# Editing a nanobody against a helix-turn-helix regulator

The target was a helix-turn-helix transcriptional regulator from Phaeodactylibacter sp., possibly a single domain of the full protein.

Target sequence: MPKTGRLLLKPLAQAKGLKAKDIARHCDVSLTTVKMWYVHTRRPSIGHLIQLSELLDCTIDELFEDSTDKDE

The binder was a nanobody (VHH) of 117 residues.

Starting sequence: QVQLVESGGGLVQSGDSLRLSCTASGRTAGIAYNGWYRQAPGKRRELVADIWSSGRINYADSVKGRFTISRDNTKDTVYLQMNSLKPEDTAVYYCNAVYKRLAKLYWGKGTQVTVSS

Co-folded model of the target and the binder:
């Protein structure tokens, strides 16, 4: 059974110099919601994943750790 | 534990080229993101170029057409080819990386690039 990896939002945002406020504003969510995404107590909706991928200029797959060694 | 080591910096003249390398050592686990950043004295660190696992590449406007980022996954190495260097490119250049299975941001210690006029 494939495993869904953890969200890489926090390290990717930090790499690009994006603060939690910037993410909250872009996704129109609370700062608390972004922090829950950071610590994996809540997963973004599909709509929010699209917004995050746009903000980070990446694909949705790149937002997640690779837990299955998928065939690229 | 992953360590990133930059190399290829130095003192050059305006118009010269340099190629920076950033090699990961230790156990890496699928690259998600590599970035090159720079920080000049008295300035904030800024993005120069990055490359994603998909092959997507972004450049800062100030370096477009002069700098090229590339990656060799077999060597766990990301490169920054810097052509037509200008004095304003003078900075410490840092690489970073995010790895898919480690879910963590790593930074190199930096390499100095100095461009004299």
């Amino acid at each position: 059974m494939p495993k869904t990896g953890r969200l890489l939002l926090k390290p990717l945002a930090q790499a690009k110099g994006l603060k939690a406020k910037d993410i909250a504003r872009h996704c129109d969510v609370s700062l608390t919601t972004v922090k829950m995404w950071y610590v994996h107590t809540r997963r973004p909706s599909i709509g929010h994943l699209i917004q995050l991928s746009e903000l980070l200029d990446c694909t949705i797959d790149e937002l997640f750790e690779d837990s299955t060694d998928k065939d690229e | 534990q992953v360590q990133l080591v930059e190399s290829g910096g130095g003192l050059v003249q305006s118009g010269d080229s340099l190629r920076l390398s950033c090699t990961a050592s230790g156990r890496t686990a699928g690259i998600a993101y590599n970035g090159w950043y720079r920080q000049a004295p008295g300035k904030r660190r800024e993005l120069v170029a990055d490359i994603w696992s998909s092959g997507r590449i972004n450049y800062a406007d100030s370096v477009k057409g002069r700098f090229t980022i590339s990656r060799d996954n077999t060597k766990d190495t990301v490169y920054l080819q810097m052509n037509s260097l200008k004095p304003e490119d003078t900075a410490v250049y840092y690489c970073n990386a995010v790895y898919k299975r480690l879910a963590k941001l790593y930074w190199g210690k930096g390499t100095q690039v100095t461009v004299s006029s």

Numbering runs sequentially along each chain rather than by an antibody scheme. The site on the target combined helical residues (P11, L12, Q14, A15, K16, L56 and E62) with loops carrying R6 to L8, H40, D57, C58 and the acid-rich stretch from E65 to K70. All structures and binding changes described here were predicted by computation, not observed in experiments.

In the starting binder, Y33, W52, V98 and L105 covered the target's mostly nonpolar patch around P11, L12 and A15, and Y37 hydrogen-bonded to the backbone of that alanine. Binder D50 and R56 formed salt bridges with target K16 and D57, respectively. Binder S54 hydrogen-bonded to target E62, and binder K100 lay against target E65 and D66. Each edit was made to the current lead, the best binder up to that point.

## Variant 1: A103->Q

The A103->Q variant was predicted to leave this binder far better able to bind the target. Alanine at this CDR3 position had only grazed target L8 and P11, whereas glutamine rested against target R6 and hydrogen-bonded to E65. A longer, neutral amide probably suited a spot flanked by opposite charges. This variant became the current lead.

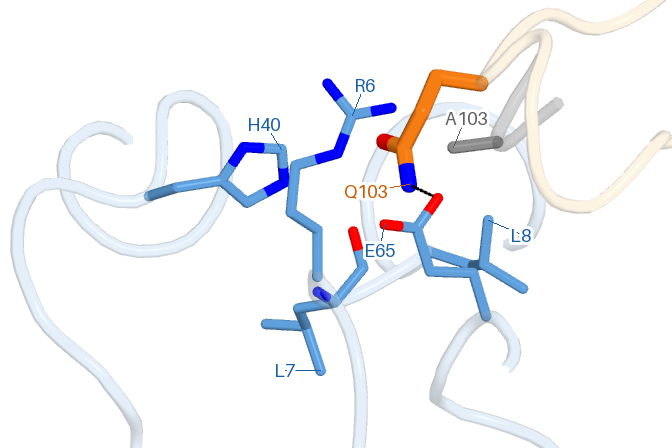
A103->Q beside target R6, L7, L8, H40 and E65, with the old side chain gray, the new one orange and target residues blue. Only one of the repeated predictions is pictured each time, with dashes for its possible hydrogen bonds; the description keeps to bonds found in a majority of the models.

## Variant 2: Q103->K

For Q103->K, the computed binding verdict was strongly unfavorable. Lysine replaced the hydrogen bond to target E65 with a salt bridge and lay against target R6 and L8, but this placed its positive charge close to that of R6. Repulsion may have outweighed the new pairing. Q103 stayed.

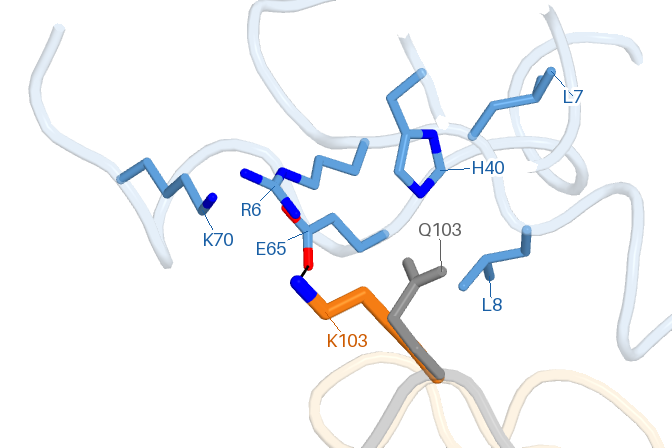
Q103->K among target R6, L7, L8, H40, E65 and K70.

## Variant 3: N58->H

N58->H was modelled next, and the verdict was neutral. Both side chains at this CDR2 position merely brushed target D57, so there was apparently little local contact to gain or lose. Binder R56 lost its salt bridge to target D57 without an evident net cost. The edit was not kept.

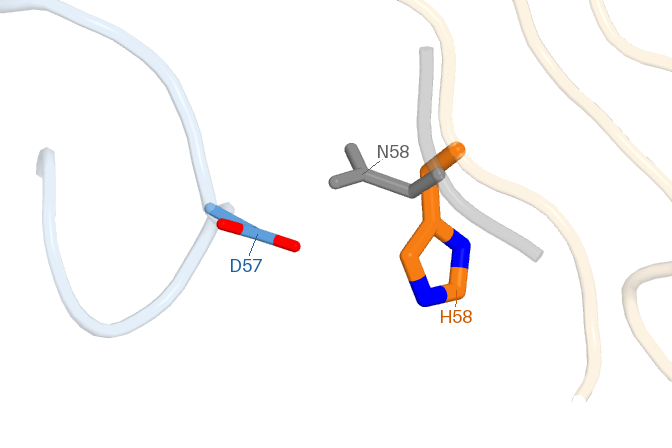
N58->H next to target D57.

## Variant 4: Y99->R

The expected effect of Y99->R on affinity was detrimental. In CDR3, tyrosine and arginine alike made only marginal contact with target L8. Elsewhere, binder N96 gained a hydrogen bond to the target's A15 backbone and binder Q103 reached target L8. However, binder S54 lost its backbone hydrogen bond to target E62, and binder L105 came away from target P11. The cost may therefore have been indirect. Y99 was retained.

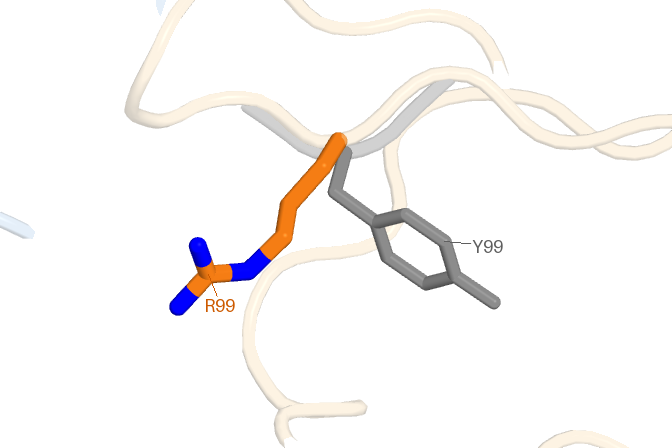
Y99->R, with no target residue near enough to draw.

## Variant 5: N34->M

In the prediction, N34->M seemed to help binding. Neither residue at this CDR1 position held a steady contact with the target. Binder N96 gained a hydrogen bond to the target's A15 backbone, while binder S54 lost its backbone bond to target E62. Both shifts had also accompanied the unfavorable Y99->R, so the contacts did not explain the gain. The variant became the current lead, carrying M34 and Q103.

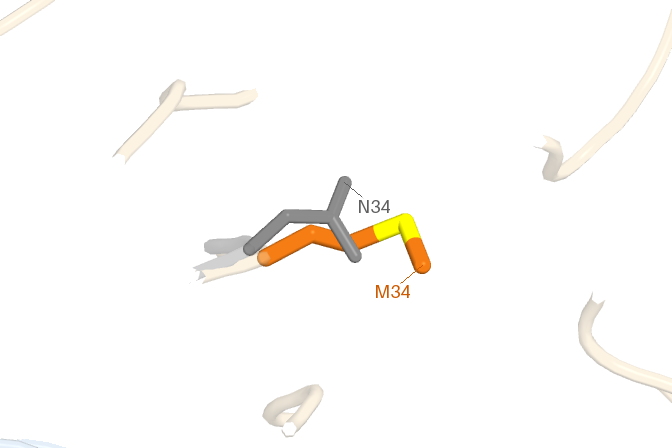
N34->M, with no target residue close enough to appear.

## Variant 6: Y99->V

Relative to the current lead, Y99->V was predicted to disfavor complex formation. Valine lost even the faint contact that tyrosine had made with target L8. So small a change hardly explained the result, though an effect on the shape of CDR3 was possible. The edit was dropped.

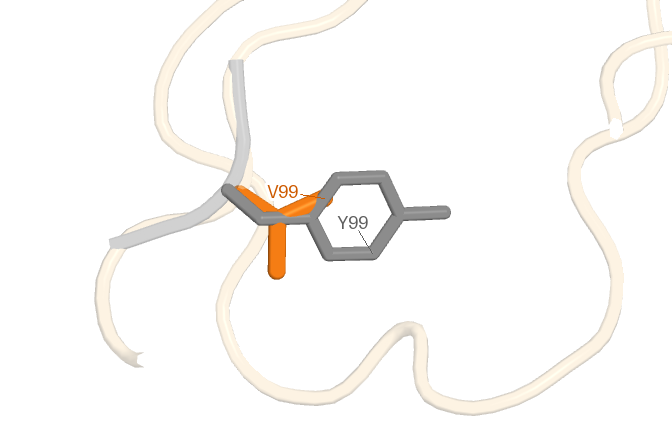
Y99->V, with no target residue within drawing range.

## Variant 7: D50->N

The D50->N variant was expected to leave the binder much less able to bind the target. Aspartate in CDR2 had formed a salt bridge with target K16, while asparagine, similar in size but uncharged, made no lasting contact. Binder Y33 also lost its packing against target L12 and K16, and binder R56 switched its salt bridge from target D57 to E62. The charge pair probably helped to hold the neighboring packing together. D50 stayed.

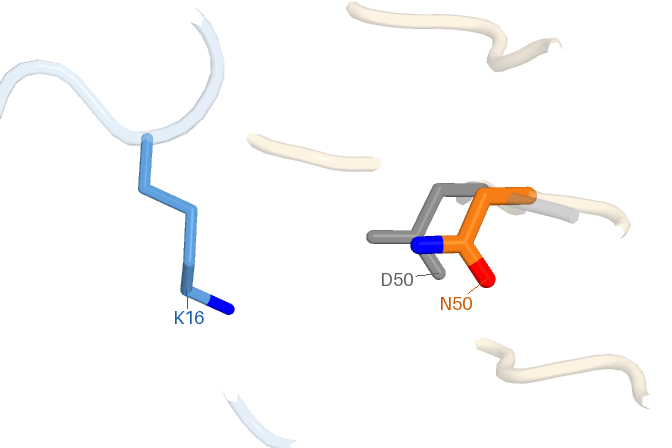
D50->N alongside target K16.

## Variant 8: N58->F

For N58->F, the predicted binding verdict was unfavorable. Phenylalanine, like asparagine, only skimmed target D57, so the contacts offered no clear cause. A bulky, nonpolar ring may have been a poor neighbor for the acidic side chain. The current lead was unchanged.

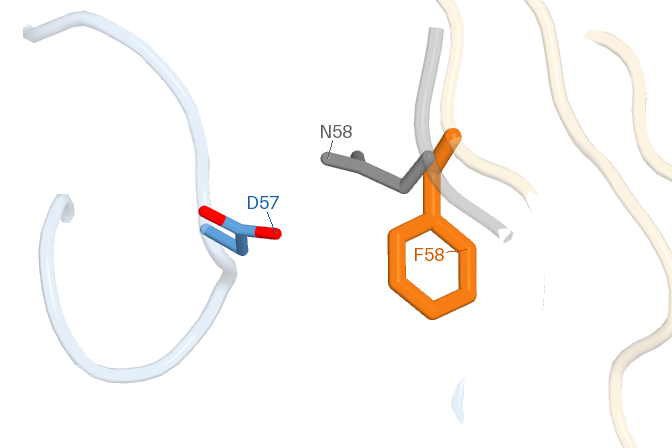
N58->F near target D57.

## Variant 9: K100->N

Modelling K100->N returned a loss. Lysine in CDR3 had lain against target E65 and formed a salt bridge with D66. Asparagine touched target E65 and D69 and hydrogen-bonded to D69 and the D66 backbone, while binder R56 moved its salt bridge from target D57 to E62. Neutral hydrogen bonds apparently could not replace a long, positive side chain beside this acidic loop. K100 was kept.

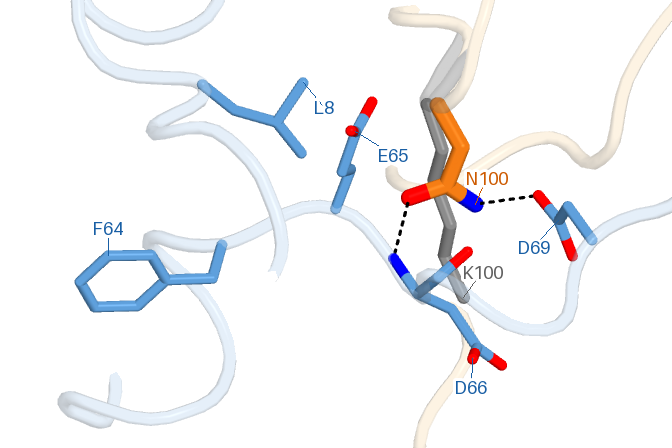
K100->N with target L8, F64, E65, D66 and D69.

## Variant 10: Y99->E

Essentially no effect on affinity was expected from Y99->E. Glutamate grazed target L8 as tyrosine had, and binder Q103 picked up packing against that leucine. These contacts left it unclear why glutamate was tolerated when arginine and valine were not. The current lead kept Y99.

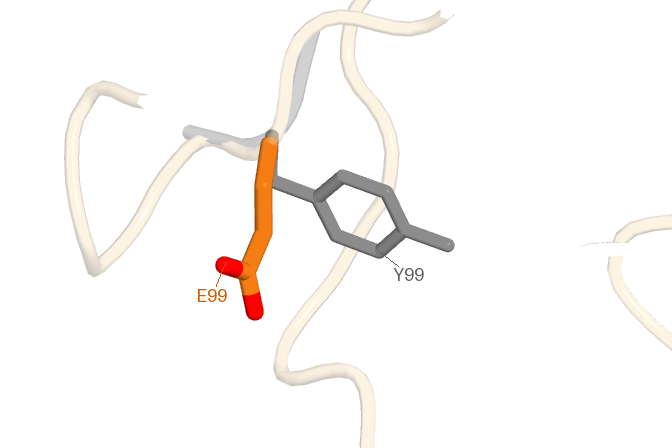
Y99->E, with no target residue close enough to show.

## Variant 11: Q103->N

As modelled, Q103->N seemed to hurt binding badly. In the current lead, glutamine lay against target R6 and hydrogen-bonded to H40 and E65. Asparagine kept a bond to target E65 but left R6 and H40, instead bonding to the L7 backbone and packing against L8 and E65.

Binder R101 also lost its backbone hydrogen bond to target R6. New contacts from binder W52 to target L56 and from binder S53 to target E62 did not compensate. The shorter amide probably lacked the reach to preserve the arrangement around target R6, and Q103 stayed.

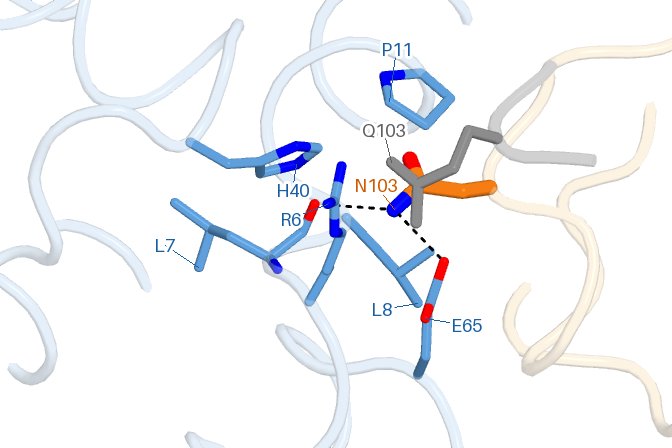
Q103->N amid target R6, L7, L8, P11, H40 and E65.

## Variant 12: R56->H

Compared with the current lead, R56->H was computed to favor complex formation. Arginine in CDR2 had engaged target D57 through a salt bridge and a hydrogen bond to its backbone. Histidine instead settled against target C58 and E62 and hydrogen-bonded to E62. A compact polar ring may have fitted this surface better than a long, flexible chain. The variant became the current lead, carrying M34, H56 and Q103.

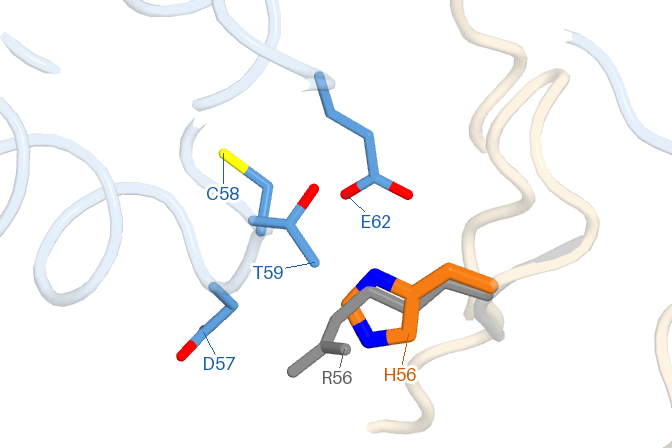
R56->H beside target D57, C58, T59 and E62.

## Variant 13: N58->W

The N58->W variant was predicted to be far less able to bind the target. In the new lead, N58 hydrogen-bonded to the backbone of target D57. Tryptophan gave up that bond and scarcely reached D57, although binder H56 gained contact with it. As with phenylalanine, a large hydrophobic ring seemed ill suited to this polar spot. N58 was retained.

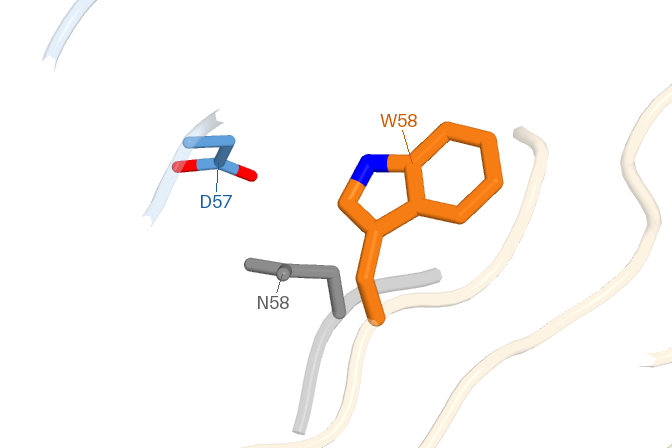
N58->W alongside target D57.

## Variant 14: K100->P

The computed binding verdict on K100->P was unfavorable. Lysine now rested on target E65, hydrogen-bonded to the backbone and side chain of S67, and paired with D69. Proline offered only packing, against target L8, E65 and T68. Hydrogen bonds from binder Q103 to target E65 and between the backbones of binder S53 and target K70 also disappeared. The acidic loop again appeared to prefer a flexible, positive partner, so K100 stayed.

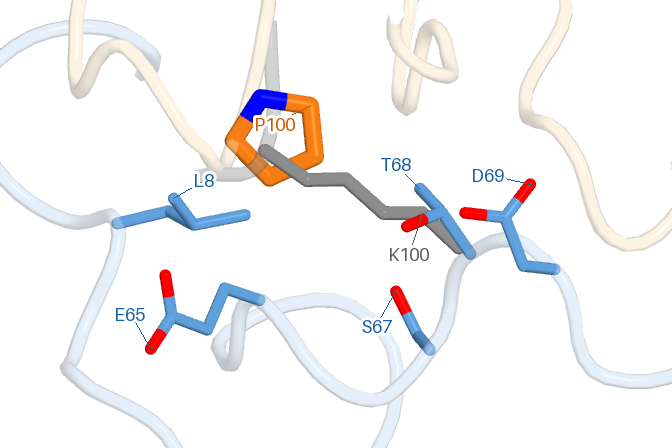
K100->P with target L8, E65, S67, T68 and D69.

## Variant 15: N58->K

When N58->K was modelled, the verdict was neutral. Lysine traded the hydrogen bond to the target's D57 backbone for packing and a salt bridge with the same residue. One polar interaction was apparently worth about as much as the other. The edit was not carried forward.

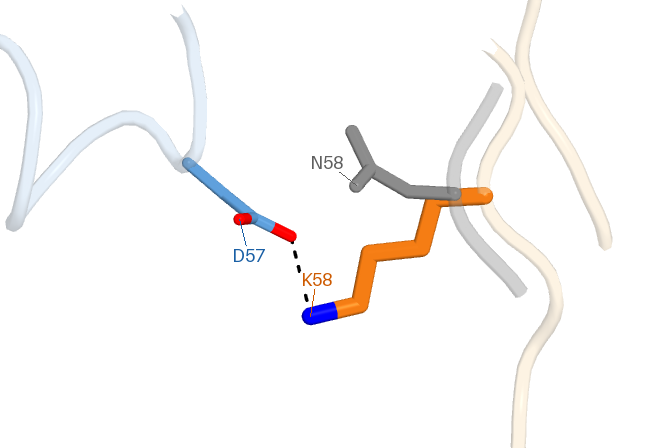
N58->K next to target D57.

## Variant 16: D50->K

The predicted effect of D50->K on affinity was severely detrimental. The salt bridge to target K16 vanished, and lysine only brushed target L56. Binder Y33, S53 and S54 lost contacts with target K16, K70 and E62, respectively. A new hydrogen bond from binder N58 to target D57 and a salt bridge from binder K100 to target D66 did not make up for this. Together with D50->N, the result suggested that target K16 needed an acidic partner. D50 was kept.

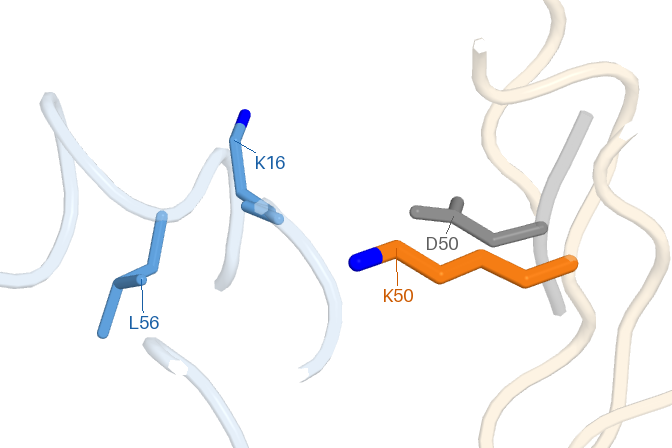
D50->K near target K16 and L56.

## Variant 17: Q103->H

By computation, Q103->H seemed to hurt binding greatly. Histidine remained against target R6 and added L8, but lost the hydrogen bond to E65. Binder K100 also lost a hydrogen bond to target S67, while binder H56 gained one to the target's D57 backbone. The rigid ring probably could not place a donor where glutamine had. The edit was discarded.

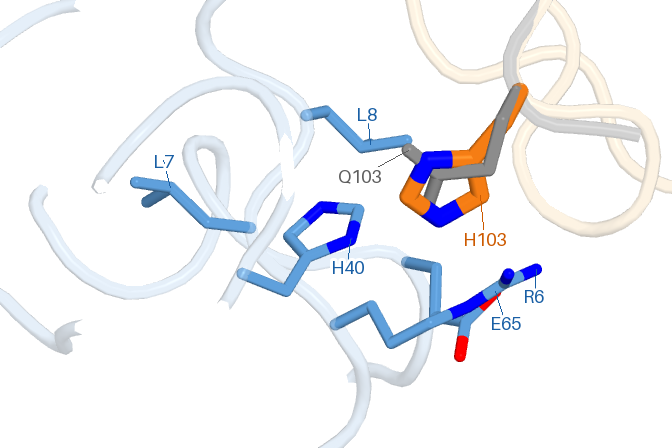
Q103->H among target R6, L7, L8, H40 and E65.

## The final design

The best design overall was variant 12, which combined A103->Q, N34->M and R56->H. It was predicted to bind far better than the starting nanobody, and its interface was modelled with confidence.

Final sequence: QVQLVESGGGLVQSGDSLRLSCTASGRTAGIAYMGWYRQAPGKRRELVADIWSSGHINYADSVKGRFTISRDNTKDTVYLQMNSLKPEDTAVYYCNAVYKRLQKLYWGKGTQVTVSS

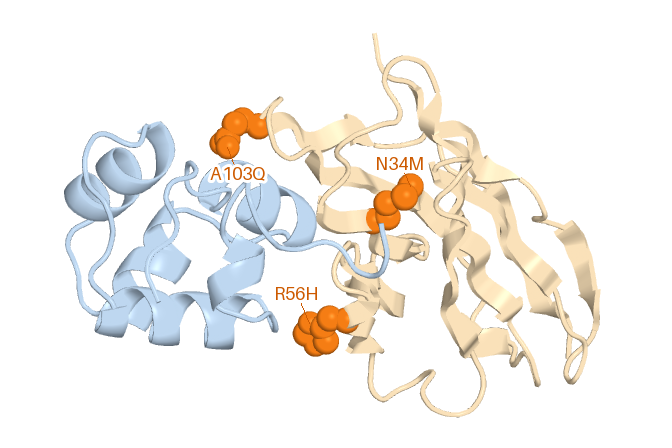
The whole final complex, with the target pale blue, the binder pale orange and the side chains from N34->M, R56->H and A103->Q as orange spheres.

## What this target wants from a binder

The favored models placed aromatic and aliphatic binder residues (Y33, Y37, W52, V98 and L105) over the target's P11, L12 and A15 patch, although no edit tested these positions. Around that core, the predictions most strongly favored an acid at binder position 50, facing target K16, and glutamine at binder position 103, long enough to reach target R6 and E65 without adding charge.

They also favored lysine at binder position 100 beside the target's acidic loop, histidine over arginine at 56 against target C58 and E62, and methionine over asparagine at 34, despite its lack of steady contact. Binder position 58 accepted polar asparagine, histidine or lysine near target D57, and position 99 accepted tyrosine or glutamate.

The binder changes that the predictions argued against were neutralizing or reversing the charge at 50, using a shorter, positive or ring-shaped side chain at 103, and placing asparagine or proline at 100, large hydrophobic rings at 58, or arginine or valine at 99.